# Minibinder interface with a Glomeraceae oxidoreductase N-terminal domain

The binder covers an exposed strand of the target and the loops around it, a surface that mixes hydrophobic patches with charged side chains. The target is an oxidoreductase N-terminal domain-containing protein from Glomeraceae, and the sequence may represent just one domain of it.

Target sequence: MVVSNKGVLFKAIPTGHPVIGEHFEVVDRTIDIENFKLGENELLLKNAYISLDPYIRERMREPHIESYIPPFHVGKVMVGDGTSVVIKSTHPQYHEGDIVAGFTAFIPIGRG

The 87-residue minibinder pairs its first strand with the target's strand and rests its third and fourth strands against the loops.

Starting design: GRAVFVRMIQGDISTYHLEITFRDPKDGREKEVTINVVFENDSDDILMIHVMSNDRKIRRALFRKLKKMSLKEIEKYLRELHKKYSQ

Predicted structure:
Amino acid sequence: MVVSNKGVLFKAIPTGHPVIGEHFEVVDRTIDIENFKLGENELLLKNAYISLDPYIRERMREPHIESYIPPFHVGKVMVGDGTSVVIKSTHPQYHEGDIVAGFTAFIPIGRG
Amino acid sequence: GRAVFVRMIQGDISTYHLEITFRDPKDGREKEVTINVVFENDSDDILMIHVMSNDRKIRRALFRKLKKMSLKEIEKYLRELHKKYSQ
Repeated sequence: MVVSNKGVLFKAIPTGHPVIGEHFEVVDRTIDIENFKLGENELLLKNAYISLDPYIRERMREPHIESYIPPFHVGKVMVGDGTSVVIKSTHPQYHEGDIVAGFTAFIPIGRG
Repeated sequence: GRAVFVRMIQGDISTYHLEITFRDPKDGREKEVTINVVFENDSDDILMIHVMSNDRKIRRALFRKLKKMSLKEIEKYLRELHKKYSQ
């Protein structure tokens, strides 16, 4: 079973208004669920929604500048508040199809 | 107390997620702590440490402690917290 896996790559620190394609890019890579092996208390997630809150711009800063919230890392995926769907679970409290909210990775698959 | 520990895997990234709720004996108040540690699966590079709590001192102390740890030490520490607060 193969599913879409969309994410957002942080490409560059903006000096002004952040621009799709210039400072971040949506990417999509599929996951082969059937061959993905989970250990104990693990979930395989698919992104459903990520929050674009007003603090996102603060996270697009130079990494050594201190702030109340951690920066994004250039060349790495953006992580933040959002929702995801559980597509595989070995955790007793989470089941396939469950919606989870909180800090999630919504990023392209580099390994399956 | 109540506790949940889970590793959430999404592509090349994982999050260790811990939620705990307990009554603090020092002030009798109910404390809530959520820890998310996001890392790359292959490299074990930590991409983000996020600590939330209704107690600012707990939040800052935990964040400071976690920043000094490797990913393996973090996983062990979070699993120990989960076990401690699940009883």

Every structure and binding outcome here comes from computational prediction, not measurement. Each round applies replacements to the working design, the best so far, and is judged against it.

## Strands 3 and 4 on the target loops

Round 1 changes binder Leu47 to Gly and His50 to Val. Leu47 lies against target Lys76 and has a backbone hydrogen bond to target His73, while His50 meets target Phe103. Our model suggests that the pair has little effect on recognition of the target, and it is not kept. The binder shifts, Gly47 has no stable contact, and Val50 reaches target Phe106. New contacts may offset those lost.

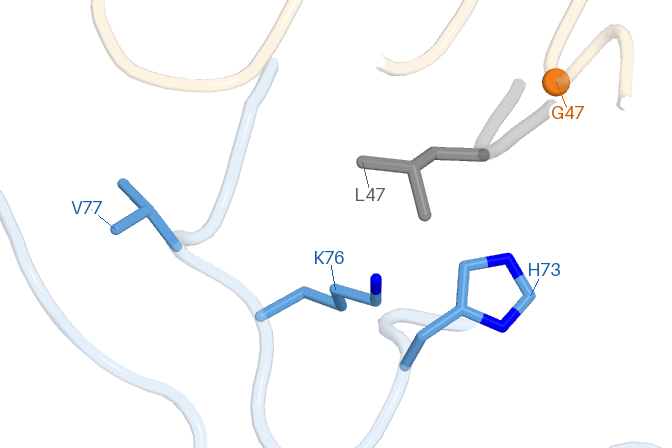
Binder Leu47 to Gly, with the old side chain in gray, the new residue in orange, and target His73, Lys76 and Val77 in blue. In every panel, a dashed line is a polar contact in that particular model; the description keeps to bonds found in a majority of the models.

Round 2 changes binder Asn36 to Gln and Asp42 to Gln. Asn36 rests on target Phe103, and Asp42 sits in a loop without a lasting partner. For this variant, the predicted strength of binding stays about level, so the starting design remains. Gln36 only grazes target Ala101, Gly102 and Phe103, and Gln42 stays free, so the extra length seems to add little.

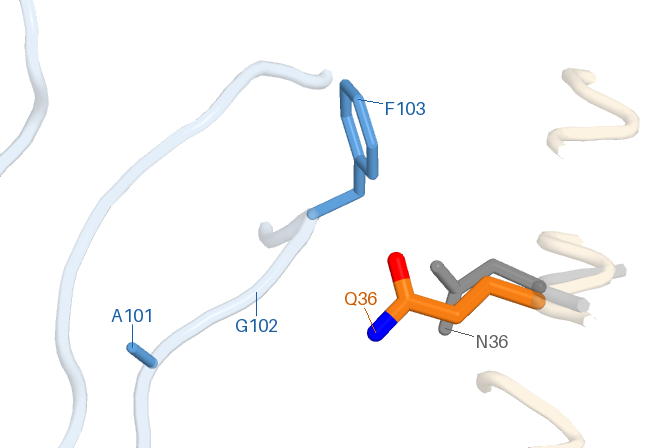
Binder Asn36 to Gln beside target Ala101, Gly102 and Phe103.

## Strand 1 and the flanking charges

Round 3 changes binder Gln10 to Asp and Asp45 to Gln. Gln10 touches target Leu45 and hydrogen bonds to target Asn47, while loop residue Asp45 brushes target Lys76. In this variant, the modelled interaction with the target is strengthened, and both replacements enter the working design. Asp10 forms a salt bridge and a backbone hydrogen bond with target Arg29, and hydrogen bonds to target Asn5 and the Ala105 backbone. Gln45 only skims target His73 and Lys76. The new charge pair is the likelier cause, though neither replacement is tested alone.

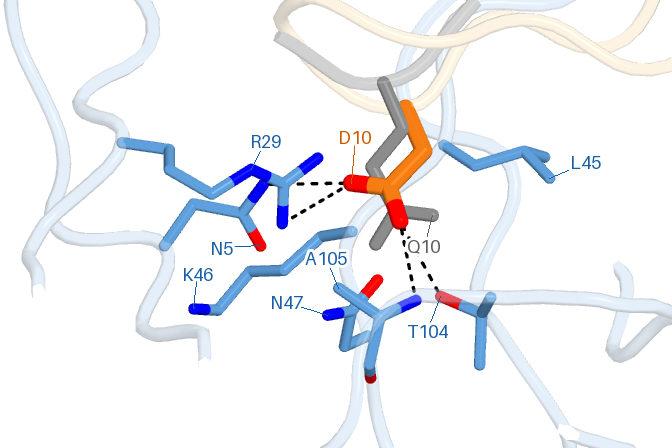
Binder Gln10 to Asp among target Asn5, Arg29, Leu45, Asn47 and Ala105.

Round 4 changes binder Phe5 to Leu and Ile46 to Val. Phe5 has a backbone hydrogen bond to target His91, and loop residue Ile46 grazes target His73. Once these are introduced, the predicted interaction persists much as before, and neither is retained. Both contacts survive, which fits a bond that does not use the aromatic ring.

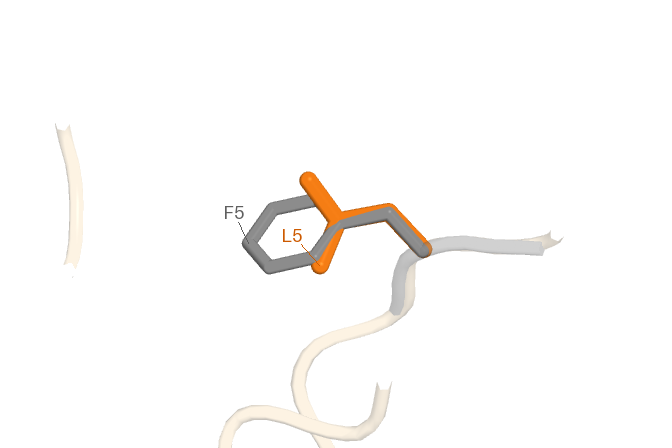
Binder Phe5 to Leu, with no target residue near enough to draw.

Round 5 changes binder Phe5 to Thr and Arg7 to Glu. Phe5 bonds to target His91, while Arg7 pairs its backbone with target Asn41 and Leu43 and forms a salt bridge with target Glu42. If these are applied, binding is expected to go down sharply, so they are dropped. The variant cannot be placed reliably on the target. Repulsion between binder Glu7 and target Glu42 is plausible, but Thr5 may contribute.

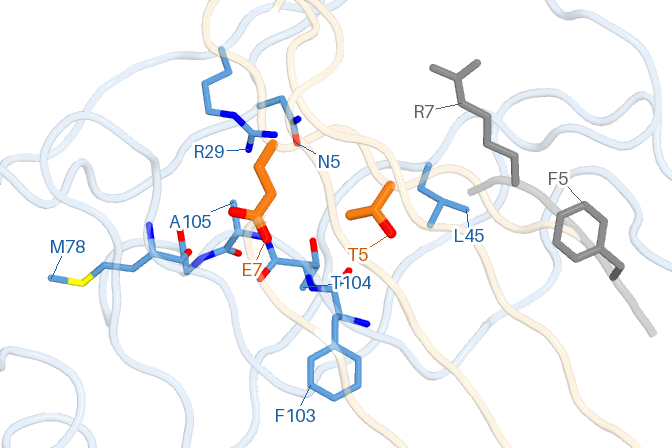
Binder Arg7 to Glu and Phe5 to Thr, overlaid on the earlier pose, with target Asn5, Arg29, Leu45 and Phe103.

Round 6 changes binder Arg7 to Gln and Ile9 to Met. Both old side chains touch target Glu42, and Ile9 also meets target Phe36 and pairs with the backbone of target Leu43 and Leu45. Our model suggests that this greatly hinders recognition, and the working design stands. Strand pairing survives and Met9 keeps the same partners, but neutral Gln7 loses the salt bridge. That loss may matter, as may methionine's greater flexibility.

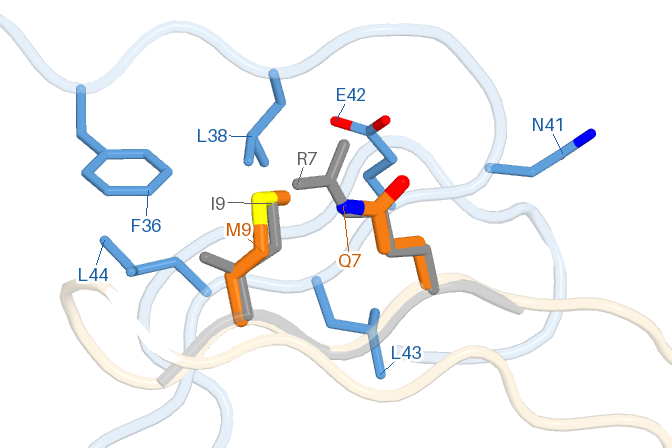
Binder Ile9 to Met and Arg7 to Gln near target Phe36, Asn41, Glu42 and Leu43.

Round 7 changes binder Asp10 to Val and, on strand 3, Glu40 to Arg. The old residues form salt bridges with target Arg29 and Lys76, respectively. For this variant, the computed strength of binding shrinks, and it is set aside. Val10 trades the polar network for contact with target Leu45, and Arg40 puts a positive charge beside target Lys76. Either could be costly, and some packing elsewhere also disappears.

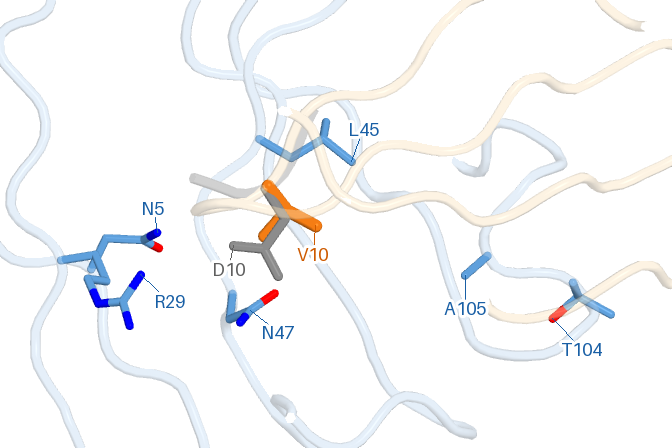
Binder Asp10 to Val near target Asn5, Arg29 and Leu45.

Round 8 changes binder Asp10 to Thr and Leu47 to Tyr. Asp10 engages target Asn5, Arg29 and Ala105, and Leu47 lies against target His73 and Lys76. In this variant, the predicted interaction is weakened, so nothing carries forward. Thr10 touches just target Leu45, while Tyr47 stays on target His73 but loses its backbone bond and the Lys76 contact. Since glycine at binder position 47 is tolerated in round 1, the missing carboxylate is the stronger suspect.

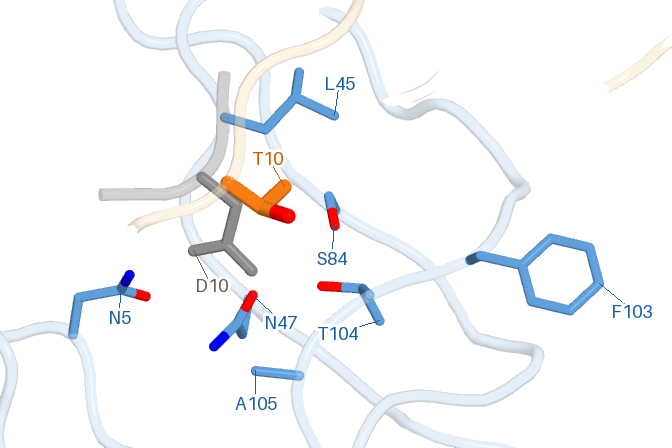
Binder Asp10 to Thr near target Asn5, Leu45 and Asn47.

Round 9 changes binder Phe5 to Trp and Val6 to Pro. Phe5 bonds to target His91, and Val6 nestles among target Leu43, His91 and Tyr94. Once these are introduced, the modelled interaction weakens, and they are discarded. Pro6 keeps valine's neighbours, but Trp5 loses the backbone bond and only brushes target Asn41 and His91. Proline may distort the strand, although tryptophan's bulk could also play a part.

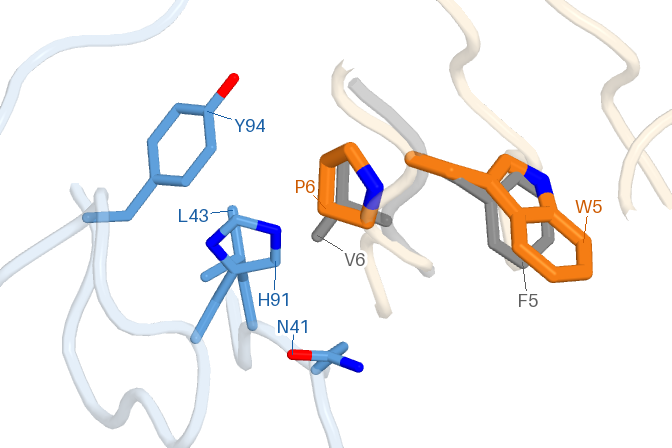
Binder Val6 to Pro and Phe5 to Trp beside target Asn41, Leu43, His91 and Tyr94.

Round 10 changes binder Phe5 to Thr and Asp12 to Arg. Phe5 bonds to target His91, and loop residue Asp12 forms a salt bridge with target Arg29. If these are applied, predicted binding falls steeply, and the working design is unchanged. No dependable bound arrangement emerges. Arg12 may repel target Arg29, but Thr5 is shared with round 5 and could contribute to both results.

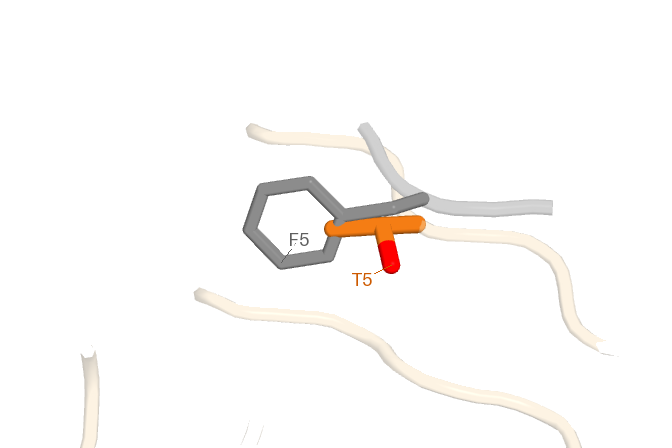
Binder Phe5 to Thr, with no target residue within drawing distance.

Round 11 changes binder Arg7 to Ile and Glu40 to Gln. The old residues pair with the opposite charges of target Glu42 and Lys76, respectively. Our model suggests that the replacements severely hinder recognition, and both are rejected. The binder docks differently: Ile7 meets target Phe36 and Leu44 and bonds to the backbone of target Leu43 and Leu45, while Gln40 hardly reaches target Lys76. A hydrophobic residue here may let the strand slip into the site that binder Ile9 normally fills.

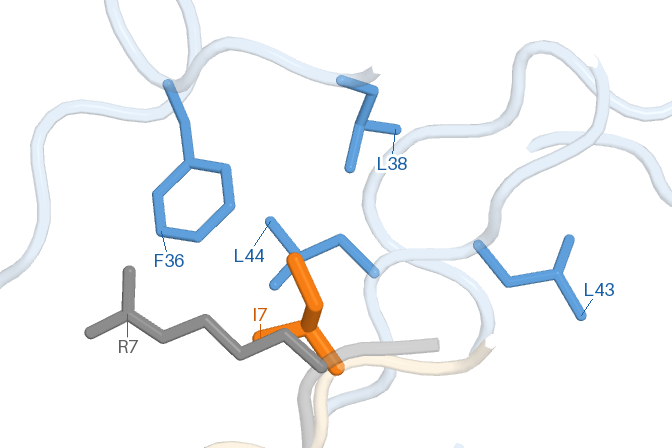
Binder Arg7 to Ile, with the old binder overlaid on the new pose, near target Phe36, Leu38, Leu43 and Leu44.

Round 12 changes binder Met8 to Trp and Asp10 to Ser. Met8 lies across target Leu43 and Leu45, and Asp10 holds the network around target Arg29. For this variant, the expected strength of binding shrinks, and it is not adopted. Trp8 additionally reaches target Val100, Ala101 and Gly102. Ser10 hydrogen bonds to target Asn5 and Asn47 but loses Arg29, so added packing apparently does not make up for the charge pair.

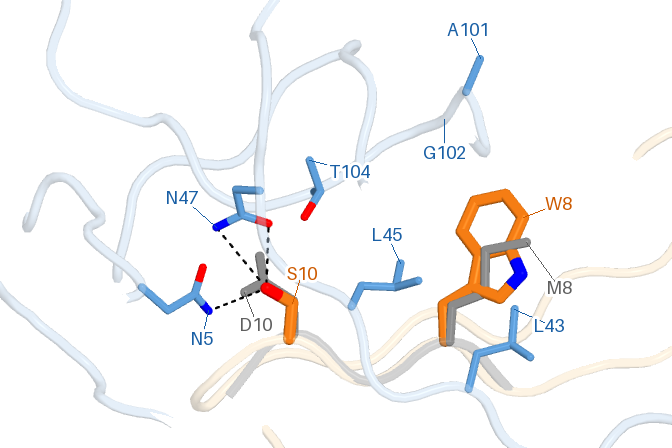
Binder Met8 to Trp and Asp10 to Ser near target Asn5, Leu43, Leu45, Asn47 and Ala101.

Round 13 changes binder Val4 to Asn and Ile9 to Tyr. Val4 touches target Tyr94, and Ile9 rests on target Phe36 and Glu42. In this variant, the computed interaction is weakened, and the working design stays. Asn4 hydrogen bonds to target His91 and Tyr94, and Tyr9 extends to target Leu38 and Leu44. However, binder Arg7 loses its salt bridge, perhaps because the larger ring disturbs target Glu42.

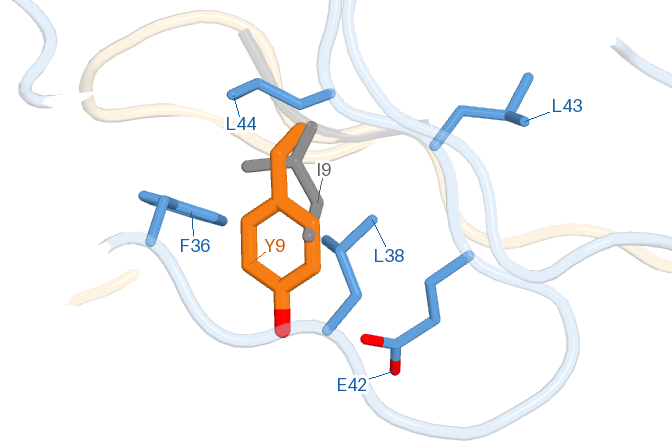
Binder Ile9 to Tyr among target Phe36, Leu38, Glu42 and Leu44.

## Around target Lys76 and Phe103

Round 14 changes binder Glu40 to Ala and Arg56 to Lys. Glu40 forms a salt bridge with target Lys76, while Arg56, in the helix, has no regular target contact. Once these are introduced, the predicted interaction strengthens, and both join the working design. Ala40 still touches target Lys76, binder Asp42 takes over the salt bridge, and Lys56 remains unengaged. The smaller side chain may give Asp42 access to the lysine, though an effect of Lys56 cannot be excluded.

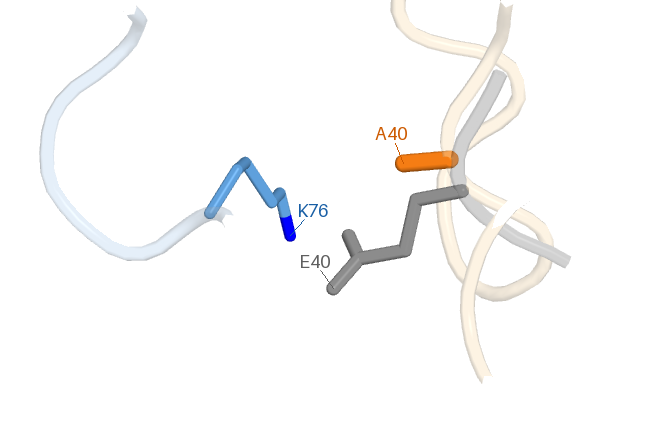
Binder Glu40 to Ala beside target Lys76.

Round 15 changes binder Ile46 to Val and His50 to Phe. Ile46 skims target His73, and His50 rests on target Phe103. If these are applied, binding is predicted to drop a long way, so neither is kept. Both positions keep their partners, but binder Val4, Met8 and Val38 lose contact with target Tyr94, Leu43 and Val79, respectively. Val46 is tolerated in round 4, which suggests that the bulkier Phe50 unsettles the wider fit.

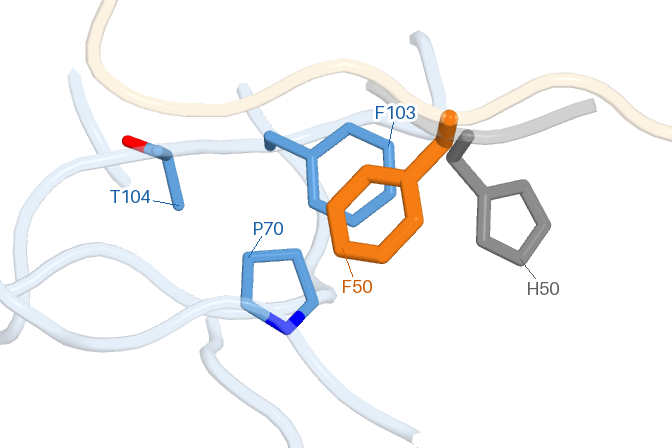
Binder His50 to Phe near target Pro70, Phe103 and Thr104.

Round 16 changes binder Ile9 to Asn and Met48 to Asp. Ile9 touches target Phe36 and Glu42, and Met48, on strand 4, sits among target Pro70, Val79 and Phe103. Our model suggests that the pair hinders recognition, and it is left out. Asn9 keeps its contacts and adds a hydrogen bond to target Glu42, while Asp48 exchanges the hydrophobic patch for a salt bridge with target Arg59. The polar gains probably do not repay the lost nonpolar burial.

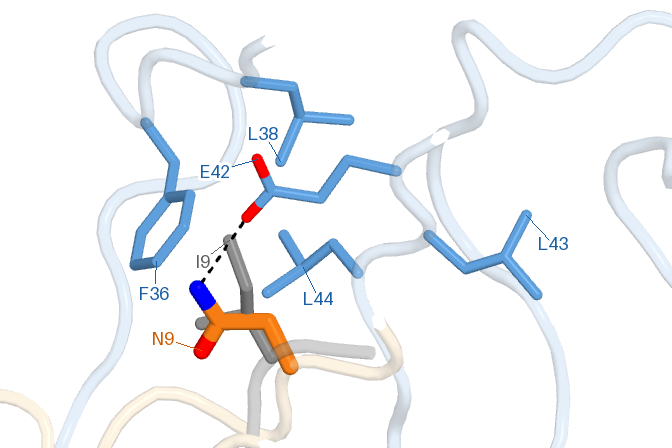
Binder Ile9 to Asn near target Phe36, Glu42 and Leu43.

## The whole interface

The best design overall comes from round 14 and carries Gln10 to Asp, Glu40 to Ala, Asp45 to Gln and Arg56 to Lys. It is predicted to bind far better than the start, with a confidently modelled interface.

Final design: GRAVFVRMIDGDISTYHLEITFRDPKDGREKEVTINVVFANDSDQILMIHVMSNDKKIRRALFRKLKKMSLKEIEKYLRELHKKYSQ

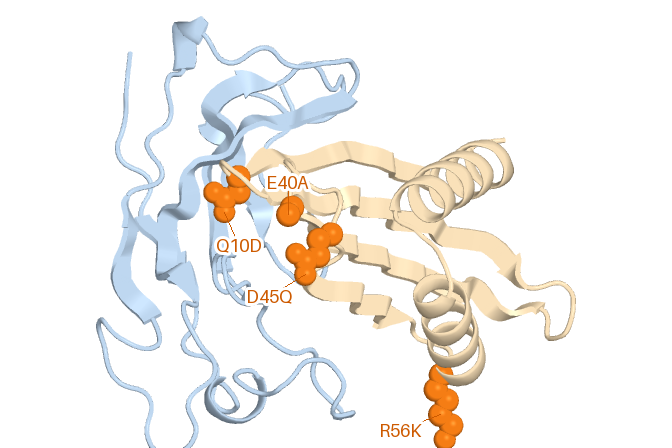
The final complex, with the target in pale blue, the binder in pale orange, and side chains that differ from the start as orange spheres.

The predictions favor a binder whose first strand pairs with target Asn41, Leu43 and Leu45 and offers moderately sized hydrophobic side chains at positions 4, 6, 8 and 9. Complementary charges flank this strand: binder Arg7 faces target Glu42, and binder Asp10 and Asp12 face target Arg29. Over the loops, they favor a small residue at binder position 40 with an acid nearby for target Lys76, and binder Met48 and His50 against target Phe103.

Because replacements come in pairs, individual preferences remain inferences. With that caution, the predictions argue against removing or reversing the charges at binder positions 7 and 10, reversing the charge at 12, and placing threonine at 5, proline at 6, aspartate at 48 or phenylalanine at 50.